Minibinder variants against an EthD domain-containing protein

The target is an EthD domain-containing protein: MADKPVKFAITHYRLPKHSHEDFIKWIVEVHIPKAIPVFRKYGVIDYTLFVTPPALSDFMNQRVQGSRPTWDVADYDCVIEYIFPSIDVIDKIMPDPEWLEACADQFDWVDVPKALVSLGYATTYFQKGEAVVLPK

The starting binder is: SEAKRREAEALKRALARFTRRFFDHIGQNARRFEEAMRKRARGDPPDPNHLFATMTPAQFAAYQGKLLAWYLFVVGIALAYLRELLQ

The two are predicted to dock like this:
């Protein structure tokens, strides 16, 4: 368990006083630059920002009402996704002083209590138009 | 060792700053909630940019409780690590 890569994903909601665009701008231009040195220090494998802009959410709402009426379109602003080399990395990053500093202004931007966290395993079976060989 | 001592001091400073910012945020939320309650008592329409505009006192307490639980979890991990650095 400790030596197997894990995916850690967190839904992110902006505080209502910010626009979606300003919120994403803060993540990309302020937060991520501070976080990258920490990612290198602990060997974070991947960091992905999955942005769900209102225009695309509106597009999907119009489509699902006609064809998939039981589907709800997500209302978060983005999901931040990490691939860590092991589950142990989570506990090592959390007390790191650079990480605490990189996250220090989150209270002005993020509705932290709304977040949903997922921890699991991600396997790629199809990439860039090709099937990927299953791991042994 | 000297490296461990430097890391412990950096962690102490980061924790102090993090804690100050956290409790400043908790206090600000309480003031914002009181303002929202006064606006409701006057019959003012809810402000869409006000996080607590429609929360009940129970919902507000739960909101702050989730923040506190998250803070205690983060600090708990950091304090355990600090203890290891100082042994």
């Amino acid at each position: 368990m400790a030596d197997k890569p894990v995916k850690f994903a967190i839904t992110h909601y902006r505080l209502p006083k910010h626009s979606h665009e300003d919120f994403i701008k803060w993540i990309v231009e302020v937060h991520i630059p501070k976080a990258i040195p920490v990612f290198r220090k602990y060997g974070v494998i991947d960091y992905t920002l999955f942005v769900t802009p209102p225009a695309l959410s509106d597009f999907m709402n119009q489509r699902v009402q006609g064809s998939r009426p039981t589907w709800d379109v997500a209302d978060y602003d983005c999901v931040i996704e990490y691939i860590f080399p092991s589950i142990d990395v989570i506990d090592k990053i959390m007390p790191d002083p650079e990480w605490l500093e990189a996250c220090a202004d989150q209270f002005d931007w993020v509705d932290v209590p709304k977040a949903l966290v997922s921890l699991g395993y991600a396997t790629t079976y199809f990439q860039k138009g090709e099937a990927v060989v299953l791991p042994k | 060792s000297e490296a461990k001592r430097r890391e412990a001091e950096a962690l102490k400073r980061a924790l102090a700053r993090f804690t100050r910012r956290f409790f400043d945020h908790i206090g600000q939320n309480a003031r914002r909630f009181e303002e929202a309650m006064r606006k409701r008592a006057r019959g003012d329409p809810p402000d869409p940019n006000h996080l607590f505009a429609t929360m009940t006192p129970a919902q507000f307490a739960a909101y702050q409780g989730k923040l506190l639980a998250w803070y205690l979890f983060v600090v708990g991990i950091a304090l355990a690590y600090l203890r290891e650095l100082l042994q």

All structures and binding effects described here are predicted by computation, and none is measured in a laboratory.

1. Q: Is Q59E expected to increase the affinity of the binder for the target? A: No; essentially no change is expected. Position 59, in the binder's second helix, makes no lasting contact with the target as either glutamine or glutamate, so the added negative charge apparently has nothing to act on. The starting design remains the current lead.

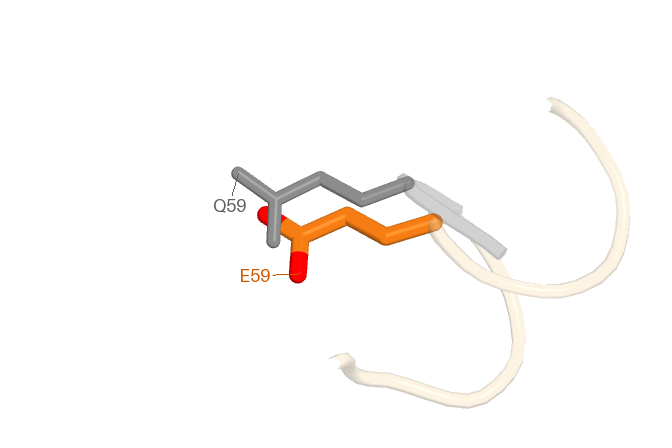
Q59E has no target residue near enough to draw; close-ups show the old side chain in gray, the new one in orange and any target residues in blue. Throughout, dashed lines are the polar contacts of just the one model drawn; the description keeps to bonds found in a majority of the models.

2. Q: Good or bad for binding: R21S? A: Neither, according to the prediction. R21, in the binder's first helix, rests against target A104 and hydrogen-bonds to its backbone. The much shorter serine gives up the packing but keeps a hydrogen bond to that backbone, which may be why it is tolerated. The mutation is not kept.

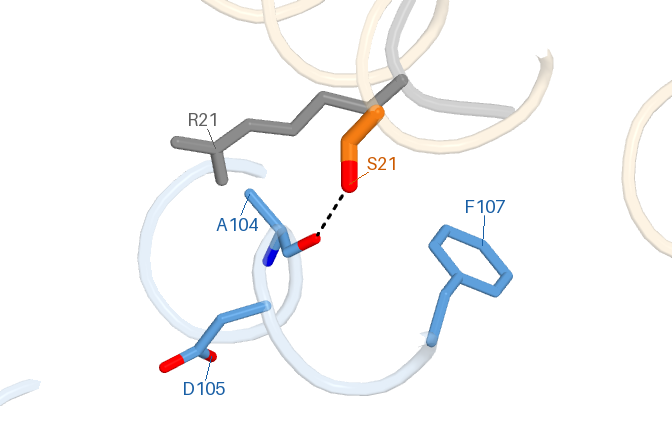
R21S beside target A104, D105 and F107.

3. Q: Suppose someone swaps in I77W. Would that be an upgrade for binding? A: No, a predicted downgrade. I77, in the binder's second helix, lies against target M94 and P95. With tryptophan there, the binder cannot be placed reliably on the target, so its new contacts are unknown. The large indole may be too bulky for this nonpolar spot, and isoleucine stays.

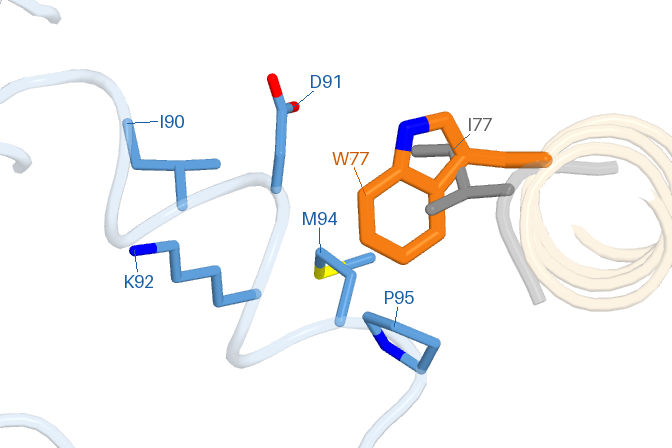
I77W with target I90, D91, K92, M94 and P95.

4. Q: Is the combination of V74E, I77F and A78Y affinity-enhancing, affinity-reducing or affinity-neutral? A: Affinity-reducing, as modelled. In the current lead's second helix, V74 touches target M94, A78 touches target P95, and I77 touches both. The variant has no dependable bound structure. A charge and two aromatic rings plausibly suit this nonpolar patch poorly, but no single mutation can be blamed, and none is retained.

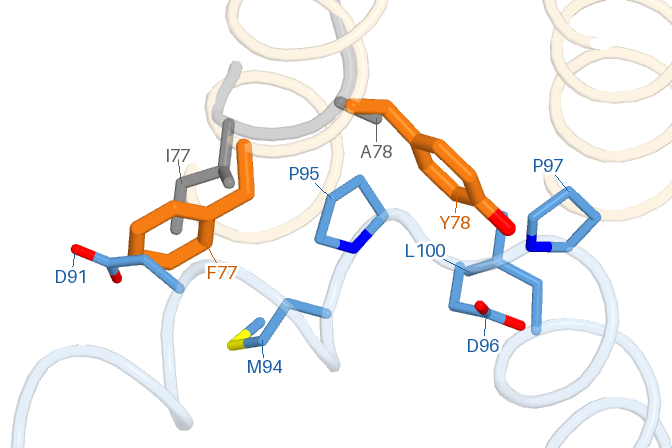
I77F and A78Y, overlaid on the current lead's pose, near target M94, P95, D96 and P97.

5. Q: What does H25I do to the interaction with the target? A: Nothing notable; the interaction is predicted to hold. H25, in the binder's first helix, leans on target F107, and isoleucine does so while also reaching target D108. Binder R21 gains salt bridges to target D105 and D108, binder F18 trades target F107 for A104, and binder Y63 loses its hold on target D111. These gains and losses may cancel. The current lead is unchanged.

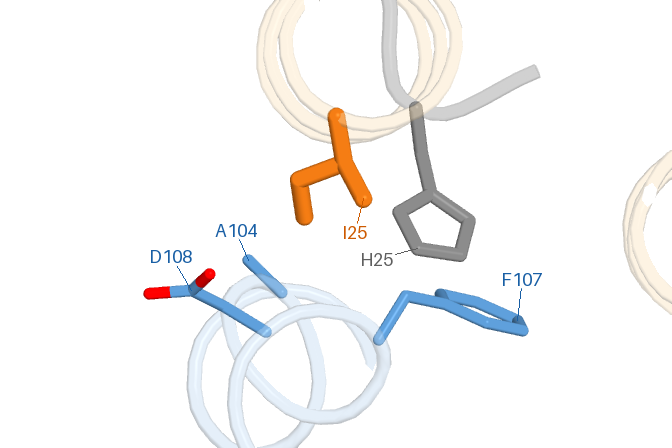
H25I next to target A104, F107 and D108.

6. Q: Is W70Y expected to increase the binder's affinity? A: Yes, a large increase is expected. W70, in the binder's second helix, sits against target Q106, F107 and V112. Tyrosine keeps all three contacts and adds a hydrogen bond to Q106, so a smaller ring with a hydroxyl seems to suit this partly polar site. Elsewhere, binder R21 exchanges its packing against target A104 for a salt bridge to D108, binder A14 reaches target E101, and binder E7 nears the similarly charged target D96. Binder V74 and A78 lose their contacts. This variant becomes the current lead.

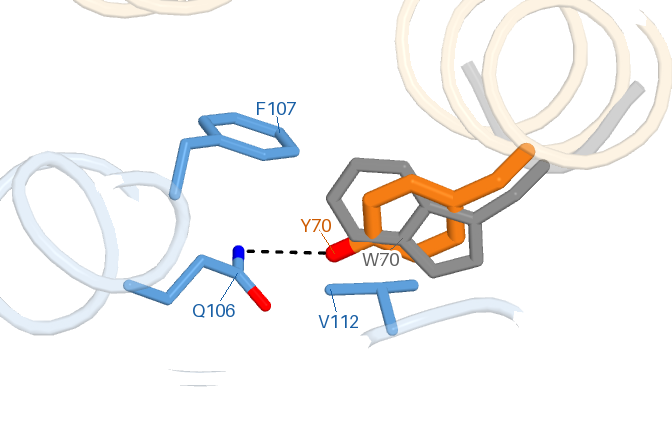
W70Y among target Q106, F107 and V112.

7. Q: Good or bad for binding: R13M? A: Bad, by the prediction. Position 13, in the binder's first helix, only grazes target E101 with either side chain. Binder E7 also moves away from target D96, which should if anything help, so the contacts do not explain the result. Arginine may offer longer-range attraction to this acidic surface, and it stays.

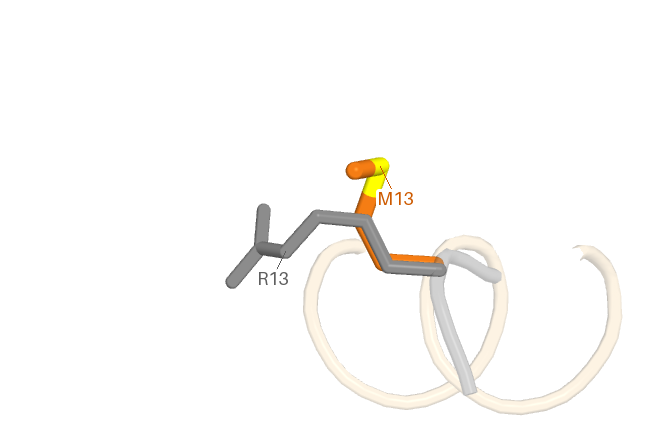
R13M, with no target residue close enough to show.

8. Q: Suppose someone swaps in A10Y, R32W and K66W. Would that be an upgrade? A: No, it is computed to be a downgrade. In the binder's first helix, Y10 extends alanine's contact with target P97 to E98 and E101, while W32 lies against target K17, removing a pairing of positive charges. In the second helix, W66 touches target P113 as lysine does. However, binder L67 and Y70 lose their packing against target V112 and Q106, respectively. The added bulk may collectively unseat the second helix. All three mutations are dropped.

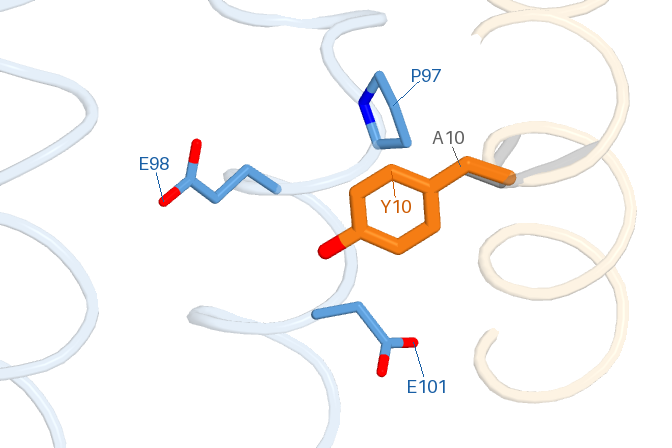
A10Y alongside target P97, E98 and E101.

9. Q: How should A14G, Y63Q and F73I together be categorised: affinity-enhancing, affinity-reducing or affinity-neutral? A: Strongly affinity-reducing, in the prediction. In the binder's first helix, A14 nestles against target P97, L100 and E101. In its second, Y63 hydrogen-bonds to target D111 and touches P113, while F73 covers target M94. The variant's placement is too uncertain to give contacts. Shrinking all three side chains probably removes useful packing, and glycine can destabilise a helix, but these effects cannot be separated. The current lead stands.

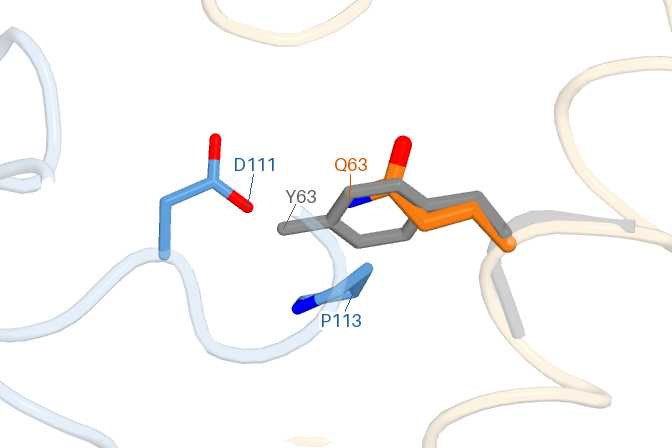
Y63Q near target D111 and P113.

10. Q: What does A14K do to the interaction with the target? A: It is predicted to loosen it greatly. Lysine keeps alanine's contacts with target P97, L100 and E101 and even adds a salt bridge to E101, so the contacts alone do not account for the loss. One possibility is that the binder's first helix lies too close to the target here to house a long side chain comfortably. Alanine is retained.

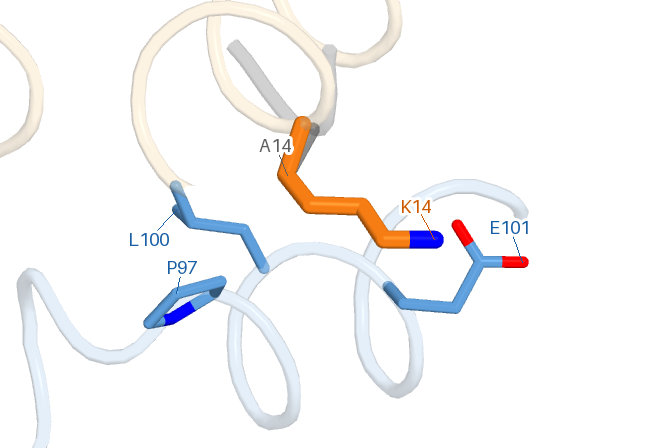
A14K facing target P97, L100 and E101.

11. Q: Is A14N expected to increase affinity for the target? A: No; a large decrease is expected. Asparagine still touches target P97 and L100 and adds a hydrogen bond to the P97 backbone, but loses contact with target E101. Binder R21 also loses its salt bridge to target D108. Taken with the lysine result, this suggests that a small nonpolar side chain matters more here than an extra polar bond. Alanine again stays.

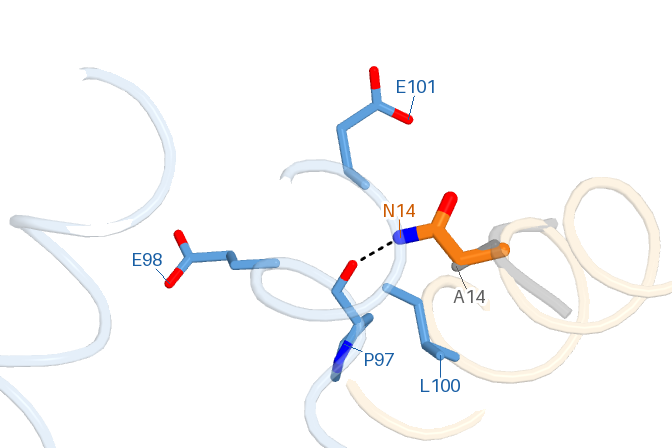
A14N with target P97, E98, L100 and E101.

12. Q: Good or bad for binding: F18N? A: Bad, as computed. In the current lead, first-helix F18 meets the ring of target F107, whereas asparagine touches target A104 instead. Binder L67 picks up a contact with F107, but binder Y70 no longer packs against target Q106. A small polar amide is probably a poor substitute for an aromatic ring on this hydrophobic surface. The mutation is set aside.

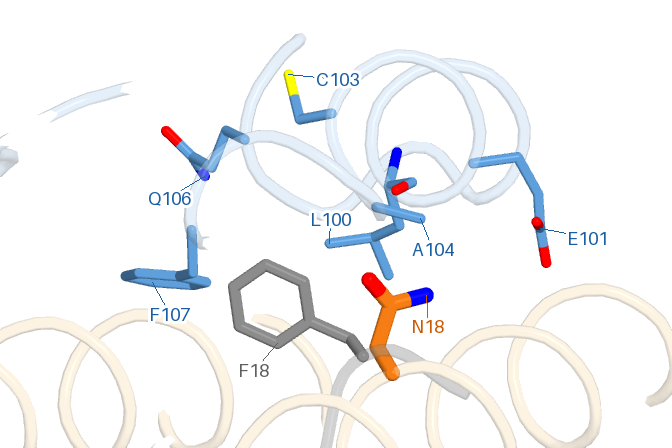
F18N amid target L100, A104, Q106 and F107.

13. Q: Suppose someone swaps in R21K. Would that be an upgrade for binding? A: Yes, a predicted upgrade. Binder R21 touches target D105 and forms a salt bridge with D108. Lysine bridges to both aspartates and rests on target A104. Nearby, binder R17 gains a salt bridge to target D105, and binder F18 gains contact with A104. The charge is unchanged, so the benefit likely comes from how lysine fits between the acidic groups. R21K joins W70Y in the current lead.

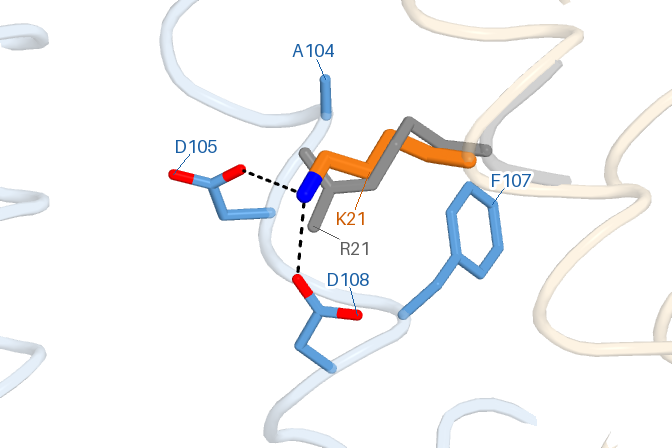
R21K beside target A104, D105, F107 and D108.

14. Q: Which category fits R17Y, K21Y and F22M together: affinity-enhancing, affinity-reducing or affinity-neutral? A: Affinity-reducing, by a wide predicted margin. In the binder's first helix, R17 forms salt bridges with target E101 and D105, and K21 with target D105 and D108. The tyrosines forfeit these, although both touch target A104, and Y21 also meets target D105 and F107 and hydrogen-bonds to D108. Binder M22 keeps phenylalanine's contact with F107, while binder L67 and Y70 slip off target V112 and Q106. Lost charge pairing is a likely cause, though the trial isolates no mutation. None is carried forward.

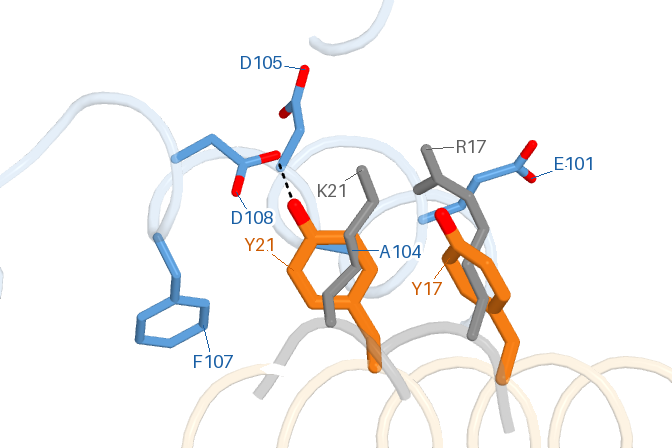
K21Y and R17Y with target E101, A104, D105, F107 and D108.

15. Q: What does H50D do to the interaction with the target? A: Nothing notable; the modelled interaction holds. Position 50 lies in the loop between the binder's helices, and neither histidine nor aspartate engages the target consistently. Binder L15 loses contact with target L100 at no evident cost. The current lead stays as it is.

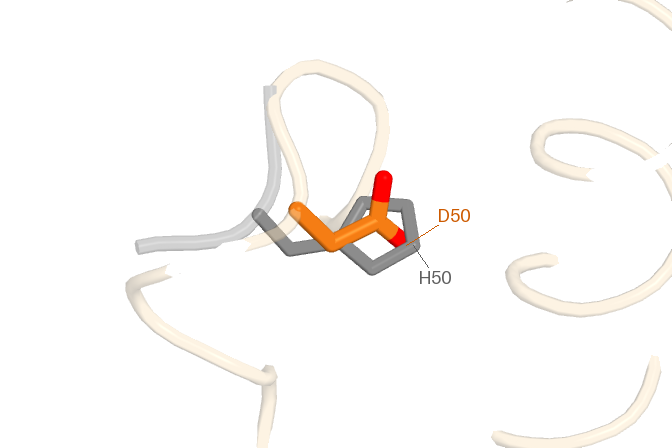
H50D, with no target residue within drawing distance.

16. Q: Are R32E, N49T and H50D together expected to increase affinity? A: Yes, an increase is expected. R32, in the binder's first helix, holds a positive charge near target K17, and glutamate removes that pairing while only brushing the lysine. In the binder's loop, N49 skims target P16, whereas T49 makes a backbone-to-backbone hydrogen bond with K17. Binder D50 lightly touches P16, and binder L51 gains contact with target D111. Relief of repulsion and a better-seated loop could both contribute, though H50D alone changes little. All three mutations enter the current lead.

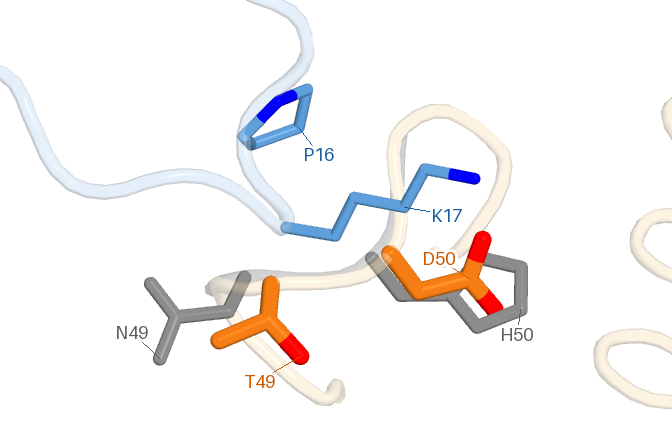
N49T and H50D next to target P16 and K17.

17. Q: Good or bad for binding: E34M, K39R and T49N? A: Neither good nor bad, as predicted. Positions 34 and 39, in the binder's first helix, have no persistent target contact before or after. Restoring asparagine at binder position 49 replaces the backbone hydrogen bond to target K17 with glancing contacts on P16 and K17. That bond therefore seems dispensable, which suggests, without proving, that R32E matters in the previous trial. These mutations are not adopted.

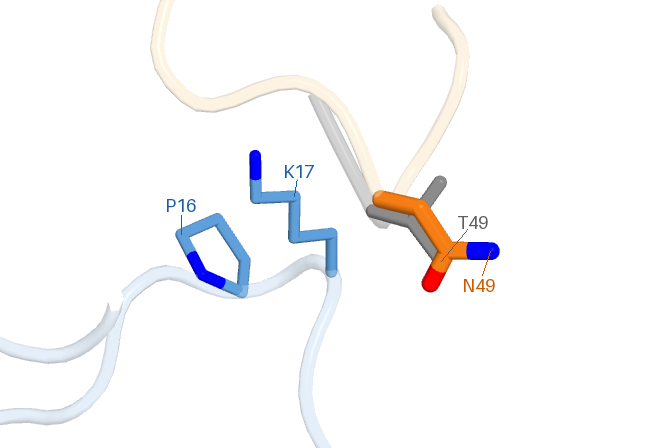
T49N near target P16 and K17.

The best design overall carries R21K, R32E, N49T, H50D and W70Y, and is predicted to bind far better than the start, with a confidently modelled interface. Its sequence is: SEAKRREAEALKRALARFTRKFFDHIGQNAREFEEAMRKRARGDPPDPTDLFATMTPAQFAAYQGKLLAYYLFVVGIALAYLRELLQ

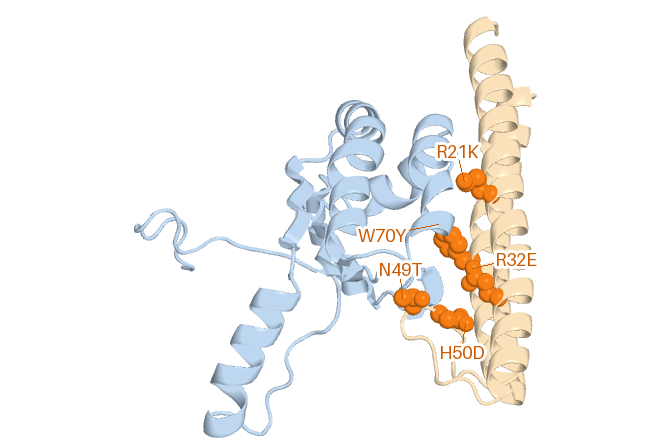
The whole final complex, with the target in pale blue, the binder in pale orange and the side chains that differ from the start as orange spheres.

The predictions favor a binder that surrounds target F107 with rings, here F18, F22, H25 and Y70, although isoleucine is tolerated at position 25. Tyrosine at binder position 70 gives the largest computed gain, plausibly because it combines packing with a hydrogen bond to target Q106. Beside this core, target E101, D105 and D108 call for positive partners, supplied by binder R17 and K21, with lysine preferred to arginine at 21. Near target K17, the favored design has glutamate at binder position 32, though that mutation is never tested alone.

Binder position 14 does best as alanine, tucked against target P97, L100 and E101. Along the binder's second helix, F73, I77 and Y81 cover target M94 and P95, while Y63, K66 and L67 hold the target's stretch from D111 to P113.

The predictions argue against larger polar residues at binder position 14, a small polar one at 18, tryptophan at 77, and combined bulk and charge across positions 74 to 78. They also disfavor replacing binder R13 with methionine, and suggest caution in removing the positive charges at 17 and 21 together. An added hydrogen bond or salt bridge does not ensure better predicted binding; the side chain apparently has to fit the available space as well.